# Designing a minibinder against guanylate kinase

The target is guanylate kinase from a Chloroflexota bacterium.

Target sequence: MGAGLAIPAQGRLFVLTGSSGSGKDAVIEGLLARIPNLRRAVTAITRAPRPNEREGVNHYFISDAEFDRWLAEGRFLEWARVFGRRYGTPRAEVDRLLGAGHDVILRIDPQGAAAVREQIPAVPVIFLRAENSAELERRLRERGEDEQSLRSRQAQLSADDQFGRTCQHQVVNRRDRLDQAVAEIAAIIGGAS

Starting binder sequence: MTLDEAYRRALREYMSENSALQAMLDYLERNGGSDEDIQAVKQAQNANDRRIKAIQRIYRRLR

Predicted starting complex, target first:
């Protein structure tokens, strides 16, 4: 077995998703601080920068016409409209970071995570749970609440939970234990995939 | 007509509709349009976004 040319390993893509109130933003901040090789992809947005924002740092600030062009060319991995502004994750941003050997993490909701996994079936998806969602479900069952109310709430909680069970990894973000959730996810990124 | 040609035509039409709806929204916001009318246009934009996402999904699956 002779020595061959070392081919640089391409970085890995990860998706962090979770239920409403799970704390995805705080977890991402903690992961970026803890893992020097990890990057969050810069998104494109169709609004002007705020005074404290910089091109290529906070967002790529592009026109509606340019957003339309990128969308038509299939250049977004995922995109959405929020309060009249369109946001998208450029494929080229993700590809550039991965090609440079960085690991990349996307923070997106469960429906967006499903869309990314549809396109990239092997992508590791980490589902972040709020501590209270499981407790809330148990409390409603223990109370014997009206069946119609329980079914409606349970269906929504069940849909998020059902998606979470299909994810390769599930992590609970317990109140006042953000550091534990960050450490658990960092271990997933660093070793197990 | 090929899948690509059909897709590109549909996408172009939906994006043109979004542009037209944005122009209408800009007019209403500049000229004091009612909240009800502004929300109706925003709802039309959101519906059109869903159409775009749907044809993108189909195209990705079939190409």
């Amino acid at each position: 077995m002779g020595a061959g040319l070392a081919i640089p390993a391409q970085g890995r893509l990860f998706v962090l998703t979770g239920s409403s109130g799970s704390g995805k933003d705080a977890v991402i901040e903690g992961l970026l601080a803890r893992i020097p090789n990890l990057r969050r992809a810069v998104t494109a947005i169709t609004r002007a920068p705020r005074p404290n924002e910089r091109e290529g740092v906070n967002h790529y600030f592009i026109s509606d016409a340019e957003f339309d062009r990128w969308l038509a060319e299939g250049r977004f991995l995922e995109w959405a409209r929020v309060f009249g502004r369109r946001y998208g994750t450029p494929r080229a941003e993700v590809d550039r970071l991965l090609g440079a050997g960085h690991d990349v993490i996307l923070r997106i909701d469960p429906q967006g995570a499903a869309a990314v996994r549809e396109q990239i079936p092997a992508v590791p998806v980490i589902f972040l749970r709020a501590e209270n969602s499981a407790e809330l479900e148990r409390r409603l069952r223990e109370r014997g609440e009206d069946e119609q109310s329980l079914r409606s709430r349970q269906a929504q909680l069940s849909a998020d939970d059902q998606f979470g069970r299909t994810c390769q990894h599930q992590v609970v973000n317990r109140r006042d234990r953000l550091d534990q959730a960050v450490a658990e996810i960092a271990a997933i990124i660093g070793g197990a995939s | 007509m090929t899948l690509d040609e059909a897709y590109r035509r549909a996408l172009r039409e939906y994006m043109s509709e979004n542009s037209a709806l944005q122009a209408m929204l800009d007019y209403l916001e500049r000229n004091g349009g009612s909240d009800e009318d502004i929300q109706a246009v925003k709802q039309a934009q959101n519906a059109n976004d869903r159409r775009i996402k749907a044809i993108q999904r189909i195209y990705r699956r079939l190409r």

All structures and binding effects described here are model predictions, and experiments might show something different.

## Variant 1: D49Q + Q56L

In silico, the affinity of D49Q + Q56L declines sharply relative to the parent, the best design so far and here the starting binder. Both mutations lie in the binder's second helix. In the parent, D49 rests against target W79 and forms a salt bridge with target R81, while Q56 hydrogen-bonds to W79. Glutamine lacks the charge for that bridge, and leucine's side chain cannot hydrogen-bond. Either loss could matter, and the variant cannot be placed reliably on the target.

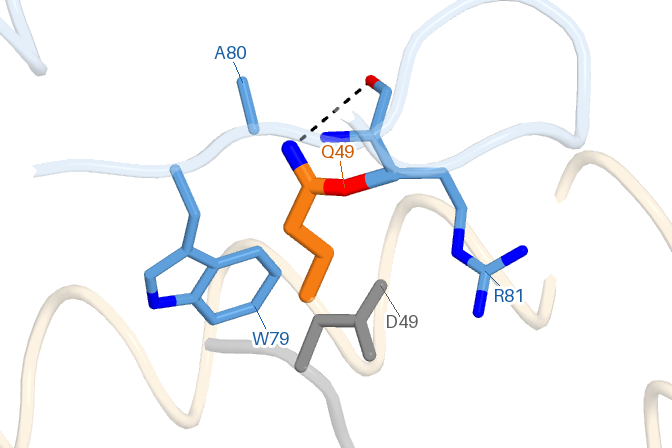
D49Q is shown near target W79, A80 and R81, with the old side chain in gray, the new one in orange and target residues in blue. These views use one predicted model apiece and draw its polar contacts as dashes; the description keeps to bonds found in a majority of the models.

## Variant 2: Q22E + R57I

Q22E + R57I seems to leave predicted affinity intact. Binder Q22, in the first helix, only grazes target R81, and its replacement puts a negative charge near target D64. In the second helix, I57 keeps little of the contact that R57 makes with target E118. Binder D49 settles more closely against R81, which may offset these drawbacks. The parent is retained.

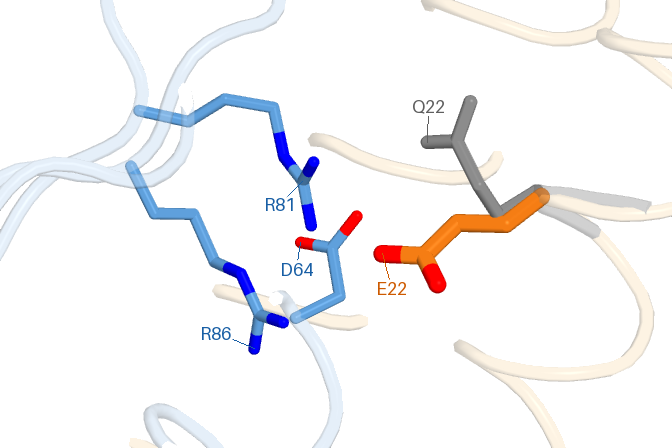
Q22E is shown with target D64, R81 and R86, with the old binder laid onto the new pose.

## Variant 3: Q45W + Q56Y

Q45W + Q56Y leaves the binder's modelled hold on the target much looser than the parent's. In the second helix, W45 keeps the contact with target R81 and adds G84. Y56 trades a hydrogen bond to target W79 for contact with L71, G74, F76 and W79, and bonds to the G74 and F76 backbone. However, the binder shifts, and its R60 loses both the salt bridge to target E118 and the contact with Q119. The larger rings may gain their local contacts at the expense of the overall fit.

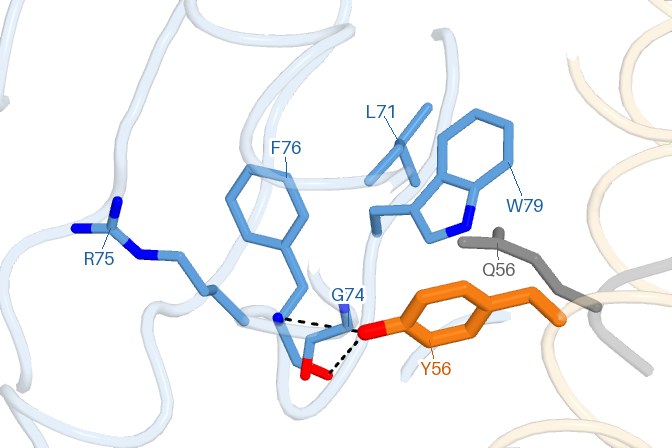
Q56Y is shown with target L71, G74, R75, F76 and W79.

## Variant 4: N18R + Q45D + R60Q

What N18R + Q45D + R60Q produces is far weaker predicted binding. No dependable pose emerges, so only the parent's contacts offer clues. R60Q removes the charge that pairs with target E118. N18R puts a positive side chain on the first helix near target R81, and Q45D shortens a residue that leans against that same arginine. Their separate effects cannot be distinguished.

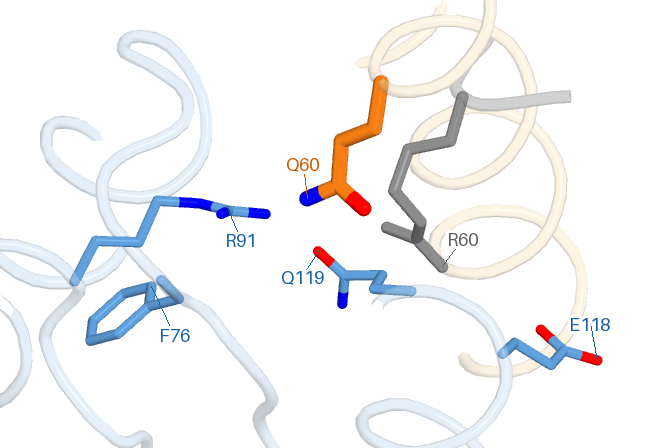
R60Q is shown with target F76, R91, E118 and Q119.

## Variant 5: R8Q + D49K + R57P

The R8Q + D49K + R57P variant is predicted to bind far less avidly than the parent. Its position on the target is uncertain. Binder R8 only brushes target A72, so the other mutations are likelier causes. D49K reverses the charge facing target R81, and R57P puts a helix-disrupting proline where the binder meets target E118.

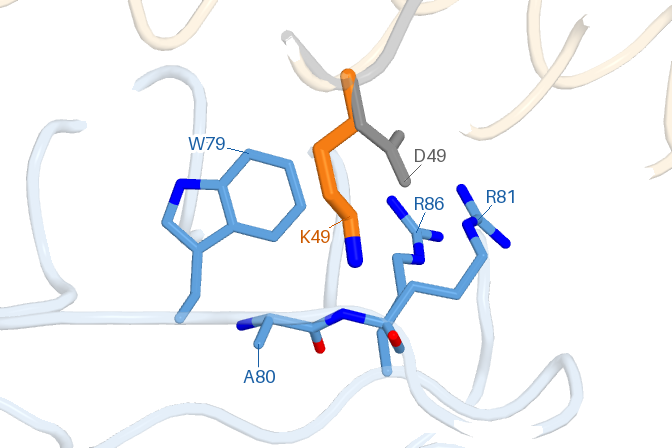
D49K is shown with target W79, A80, R81 and R86, with the variant laid onto the earlier design's pose.

## Variant 6: N18G + K53A

With N18G + K53A, computed affinity holds steady. Glycine gives up the faint contact between binder N18 and target R81. In the second helix, K53 lies against target W79 and hydrogen-bonds to its backbone, whereas alanine hardly reaches it. That interaction appears dispensable in this setting, but nothing is gained and the parent stays.

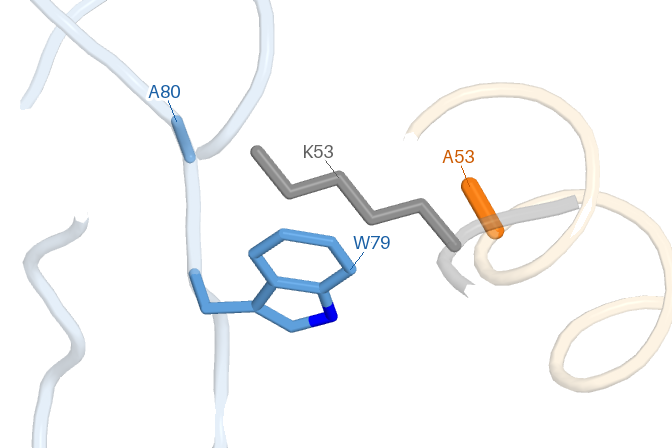
K53A is shown with target W79 and A80.

## Variant 7: R8Y + R60L

In silico, the affinity of R8Y + R60L falls below the parent's. Y8, in the first helix, sits more fully against target A72 than arginine does. L60 still touches target Q119 but cannot form a salt bridge with E118. Since variants 3 and 4 also fare poorly with this pairing disturbed, a positive charge at position 60 probably matters.

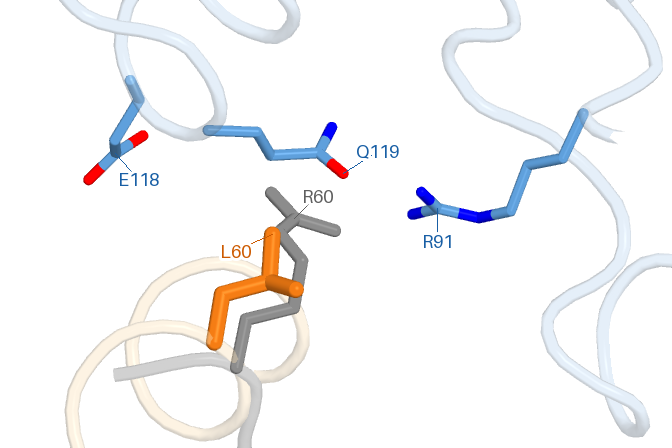
R60L is shown with target R91, E118 and Q119.

## Variant 8: D49E + Q56L + R57Y

D49E + Q56L + R57Y seems to diminish predicted affinity. Binder E49 preserves the salt bridge to target R81 and the contact with W79, and Y57 still meets target E118. L56 loses the hydrogen bond to W79, a plausible cost despite new hydrogen bonds from binder Y14 and N18. Variant 1 also carries Q56L but loses its pose altogether, which suggests that an acid at position 49 helps hold the complex in place.

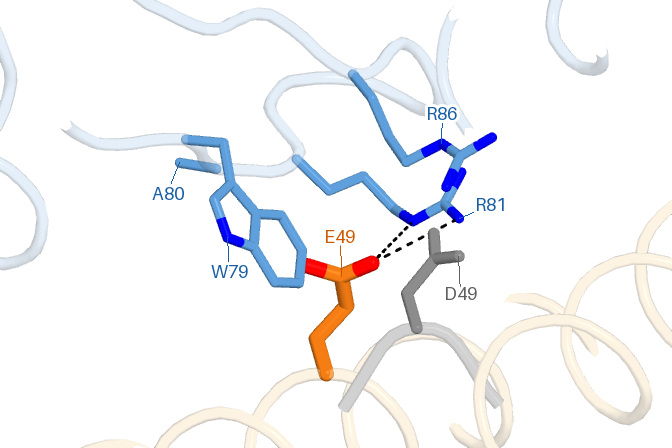
D49E is shown with target W79, A80, R81 and R86.

## Variant 9: M15Y + A47S

M15Y + A47S leaves the predicted grip on the target looser. Binder M15, in the first helix, lies across D68, L71 and A72 of a target helix. Tyrosine hydrogen-bonds to the D68 and A72 backbone but gives up L71, which binder Y14 now touches. Position 47 stays clear of the target. Flexible methionine may suit this surface better, though the contacts do not clearly explain the decline.

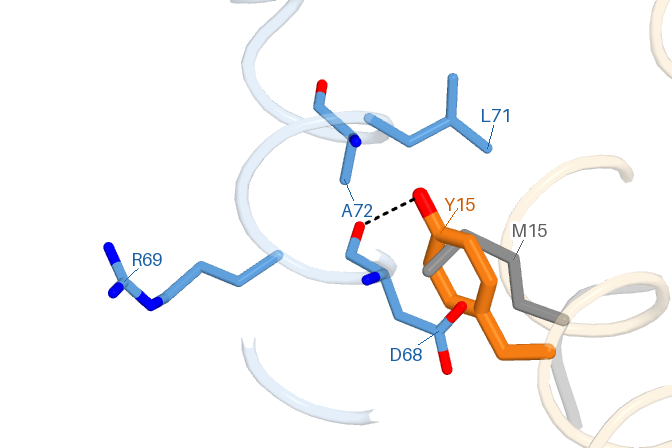
M15Y is shown with target D68, R69, L71 and A72.

## Variant 10: Q45M + I52F

The result of Q45M + I52F is tighter predicted binding. M45 keeps the contact with target R81, offering a nonpolar chain to lie along the arginine. F52 reaches target L71, whereas I52 rests on W79. In the first helix, Y14 gains contact with both L71 and W79, N18 hydrogen-bonds to R81, and M15 lets go of L71. A better-filled hydrophobic patch may explain the gain, although neither mutation is tested alone. Both are carried forward in the new parent.

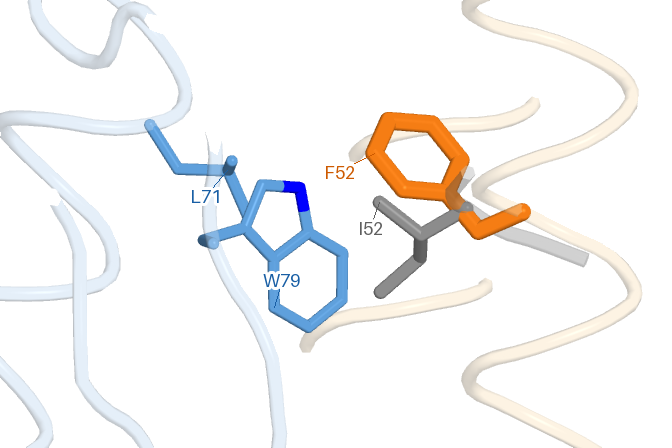
I52F is shown with target L71 and W79.

## Variant 11: Y14F + K53R

The Y14F + K53R variant is expected to bind much less avidly than the new parent. Binder F14 still touches target L71 and W79 but lacks the hydroxyl with which tyrosine reaches target R86 in some earlier models. R53 stays against W79, exchanging the bond to its backbone for one to target Q111. These modest changes do not readily explain so large a drop.

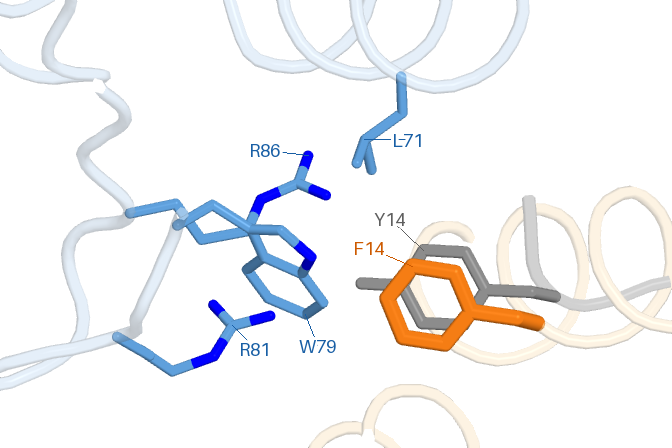
Y14F is shown with target L71, W79, R81 and R86.

## Variant 12: N18D + A54V

When the binder carries N18D + A54V, its modelled affinity falls. D18 turns the hydrogen bond with target R81 into a salt bridge, but also brings a negative charge close to target D64. Repulsion may outweigh the new attraction. Position 54 has no lasting target contact, although valine suits a helix less well than alanine and could also contribute.

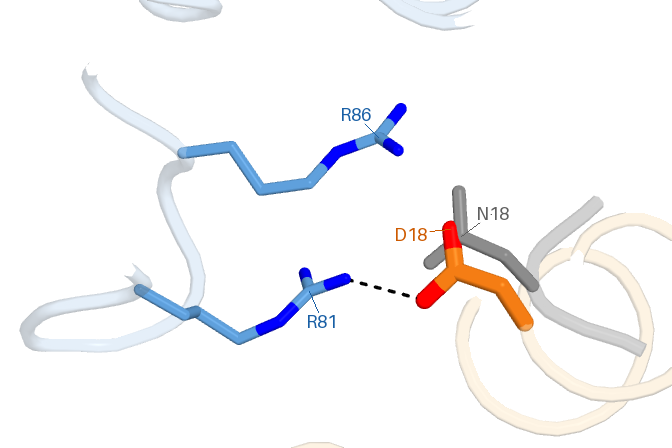
N18D is shown with target R81 and R86.

## Variant 13: K53A + R61S

In silico, K53A + R61S has lower affinity than the parent. Binder A53 loses both the contact with target W79 and the bond to its backbone. Near the end of the second helix, S61 gives up a marginal contact with target E118. K53A is tolerated in variant 6, so either lysine matters more in this parent or the accompanying mutations account for the difference.

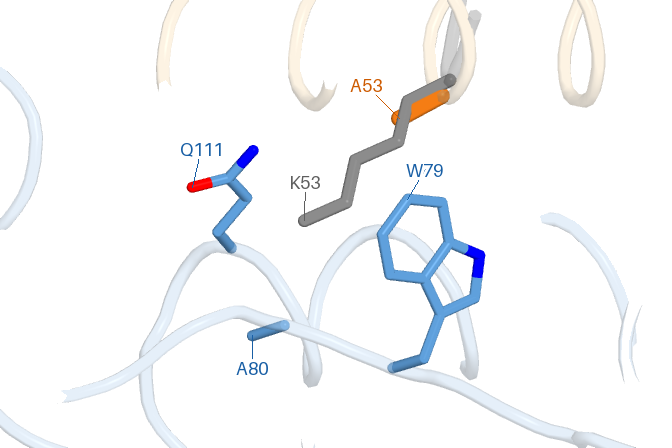
K53A is shown with target W79, A80 and Q111.

## Variant 14: L11A + D49K

L11A + D49K appears to diminish predicted affinity severely. The model finds no convincing arrangement of the complex. L11A trims a first-helix side chain that covers target L71 and A72, while D49K again sets a positive charge against target R81. Every variant lacking an acid at position 49 has lost its pose, although each carries other mutations too.

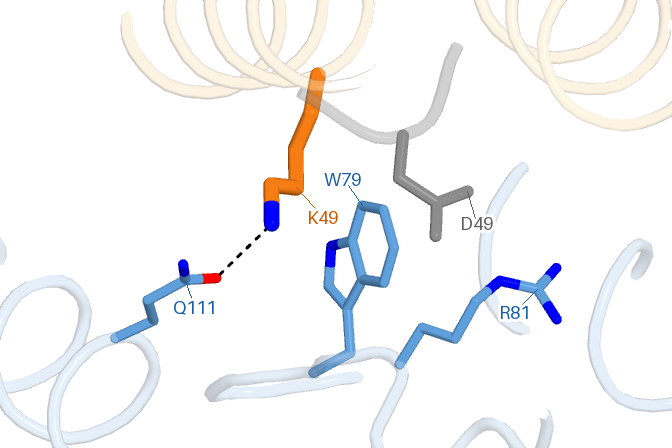
D49K is shown with target W79, R81 and Q111.

## Variant 15: Y14F + K53W + R61L

Y14F + K53W + R61L loosens the binder's computed hold on the target. W53 retains the bond to the backbone of target W79 and extends to A80 and Q111. F14 keeps W79 but loses target L71, and L61 no longer skims target E118. Both variants containing Y14F decline, hinting that the tyrosine hydroxyl is useful, though neither isolates it.

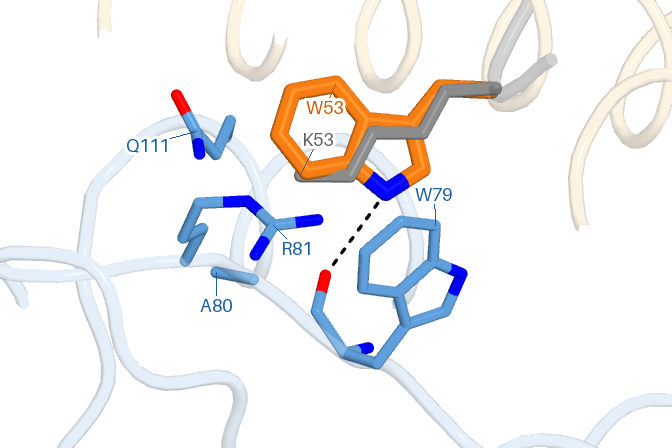
K53W is shown with target W79, A80, R81 and Q111.

## Variant 16: L11D + Y14W + R61E

L11D + Y14W + R61E produces far weaker predicted binding. No trustworthy pose remains, but each mutation has a possible cost. Binder D11 brings a charge to the nonpolar target residues L71 and A72, W14 needs more room beside L71 and W79, and E61 places an acid near target E118.

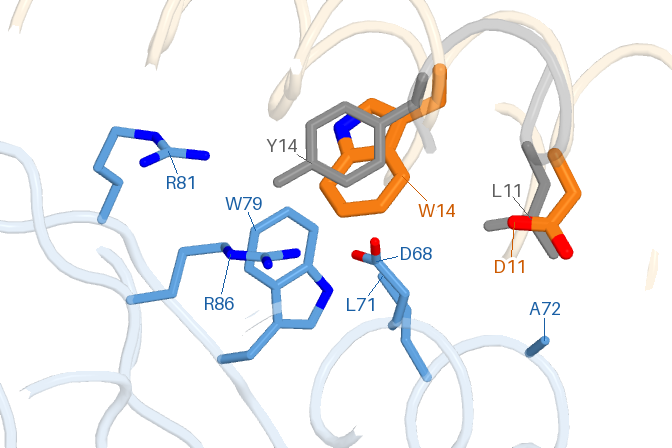
Y14W and L11D are shown with target D68, L71, A72, W79, R81 and R86.

## Variant 17: E17Q + K42Y + Q43R

The E17Q + K42Y + Q43R variant is predicted to bind more avidly than the parent. None of these positions touches the target consistently in the parent. Y42, in the second helix, now lies against F83 and G84 in a target loop, where a flat ring can cover both an aromatic neighbor and exposed backbone. Binder Y14 also gains a hydrogen bond to target R81. Y42 is the most visible explanation, but Q17 and R43 may help indirectly by making the binder more positive. All three mutations pass into the new parent.

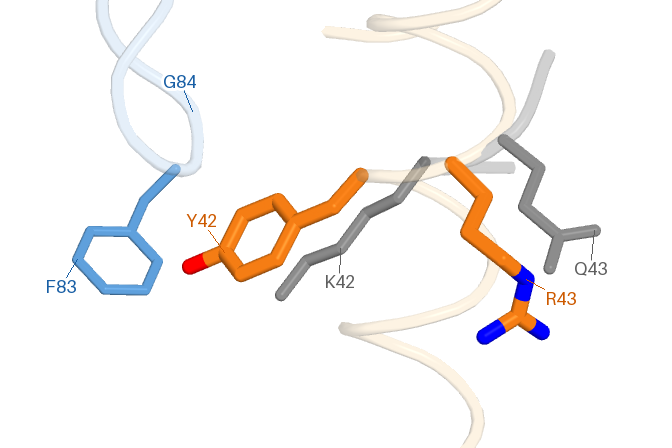
K42Y and Q43R are shown with target F83 and G84.

## Variant 18: M15K + N18H

Modifying the binder through M15K + N18H lowers its predicted affinity. K15 touches target D68, as methionine does, without forming a salt bridge. H18 keeps the hydrogen bond to target R81 and adds bonds to D64 and R86, but binder Y14 loses its bond to R81. Histidine may disturb this polar network, or lysine may suit position 15 poorly. The parent is kept.

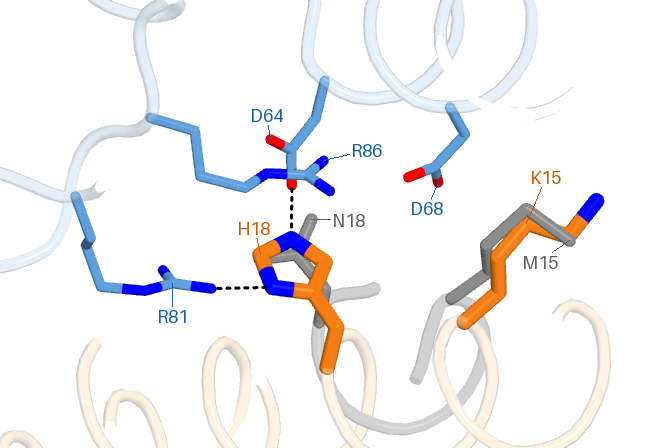
N18H and M15K are shown with target D64, D68, R81 and R86.

## The resulting design

Variant 17 is the best design overall, carrying E17Q + K42Y + Q43R + Q45M + I52F. Its modelled interface is confident, and its predicted binding is far stronger than the starting binder's.

Final binder sequence: MTLDEAYRRALREYMSQNSALQAMLDYLERNGGSDEDIQAVYRAMNANDRRFKAIQRIYRRLR

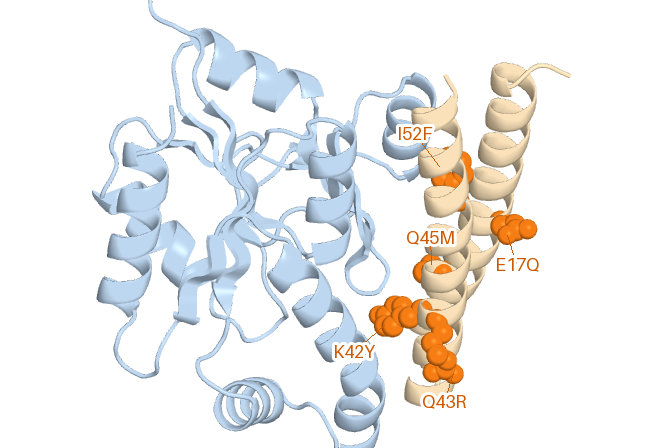
The whole final complex is shown with the target in pale blue, the binder in pale orange and side chains that differ from the start as orange spheres.

## What the predictions favor against this target

The interface centers on W79 and R81 of a target strand. The predictions favor an acid at binder position 49 to pair with R81, with M45 and a neutral N18 alongside. Q56 hydrogen-bonds to W79 and K53 to its backbone, though the evidence for needing lysine is mixed.

Nonpolar and aromatic side chains suit the patch formed by target L71, A72 and W79. L11 covers the first two, F52 rests on W79 in the final model, and M15 lies nearby against target D68. Tyrosine at position 14 both covers this patch and hydrogen-bonds to target R81 and R86.

At one edge, the predictions favor R60 paired with target E118, supported by the more replaceable R57. At the other, Y42 covers target F83 and G84, and E29 pairs with target R85.

The predictions argue against removing or reversing the charge at position 49, neutralizing position 60, shrinking or charging position 11, and placing proline in the second helix. An acid at position 18, near target D64, and large rings at both 45 and 56 also appear unfavorable. Because mutations are always combined, these preferences remain inferences, and added contacts seem most useful when the existing ones stay in place.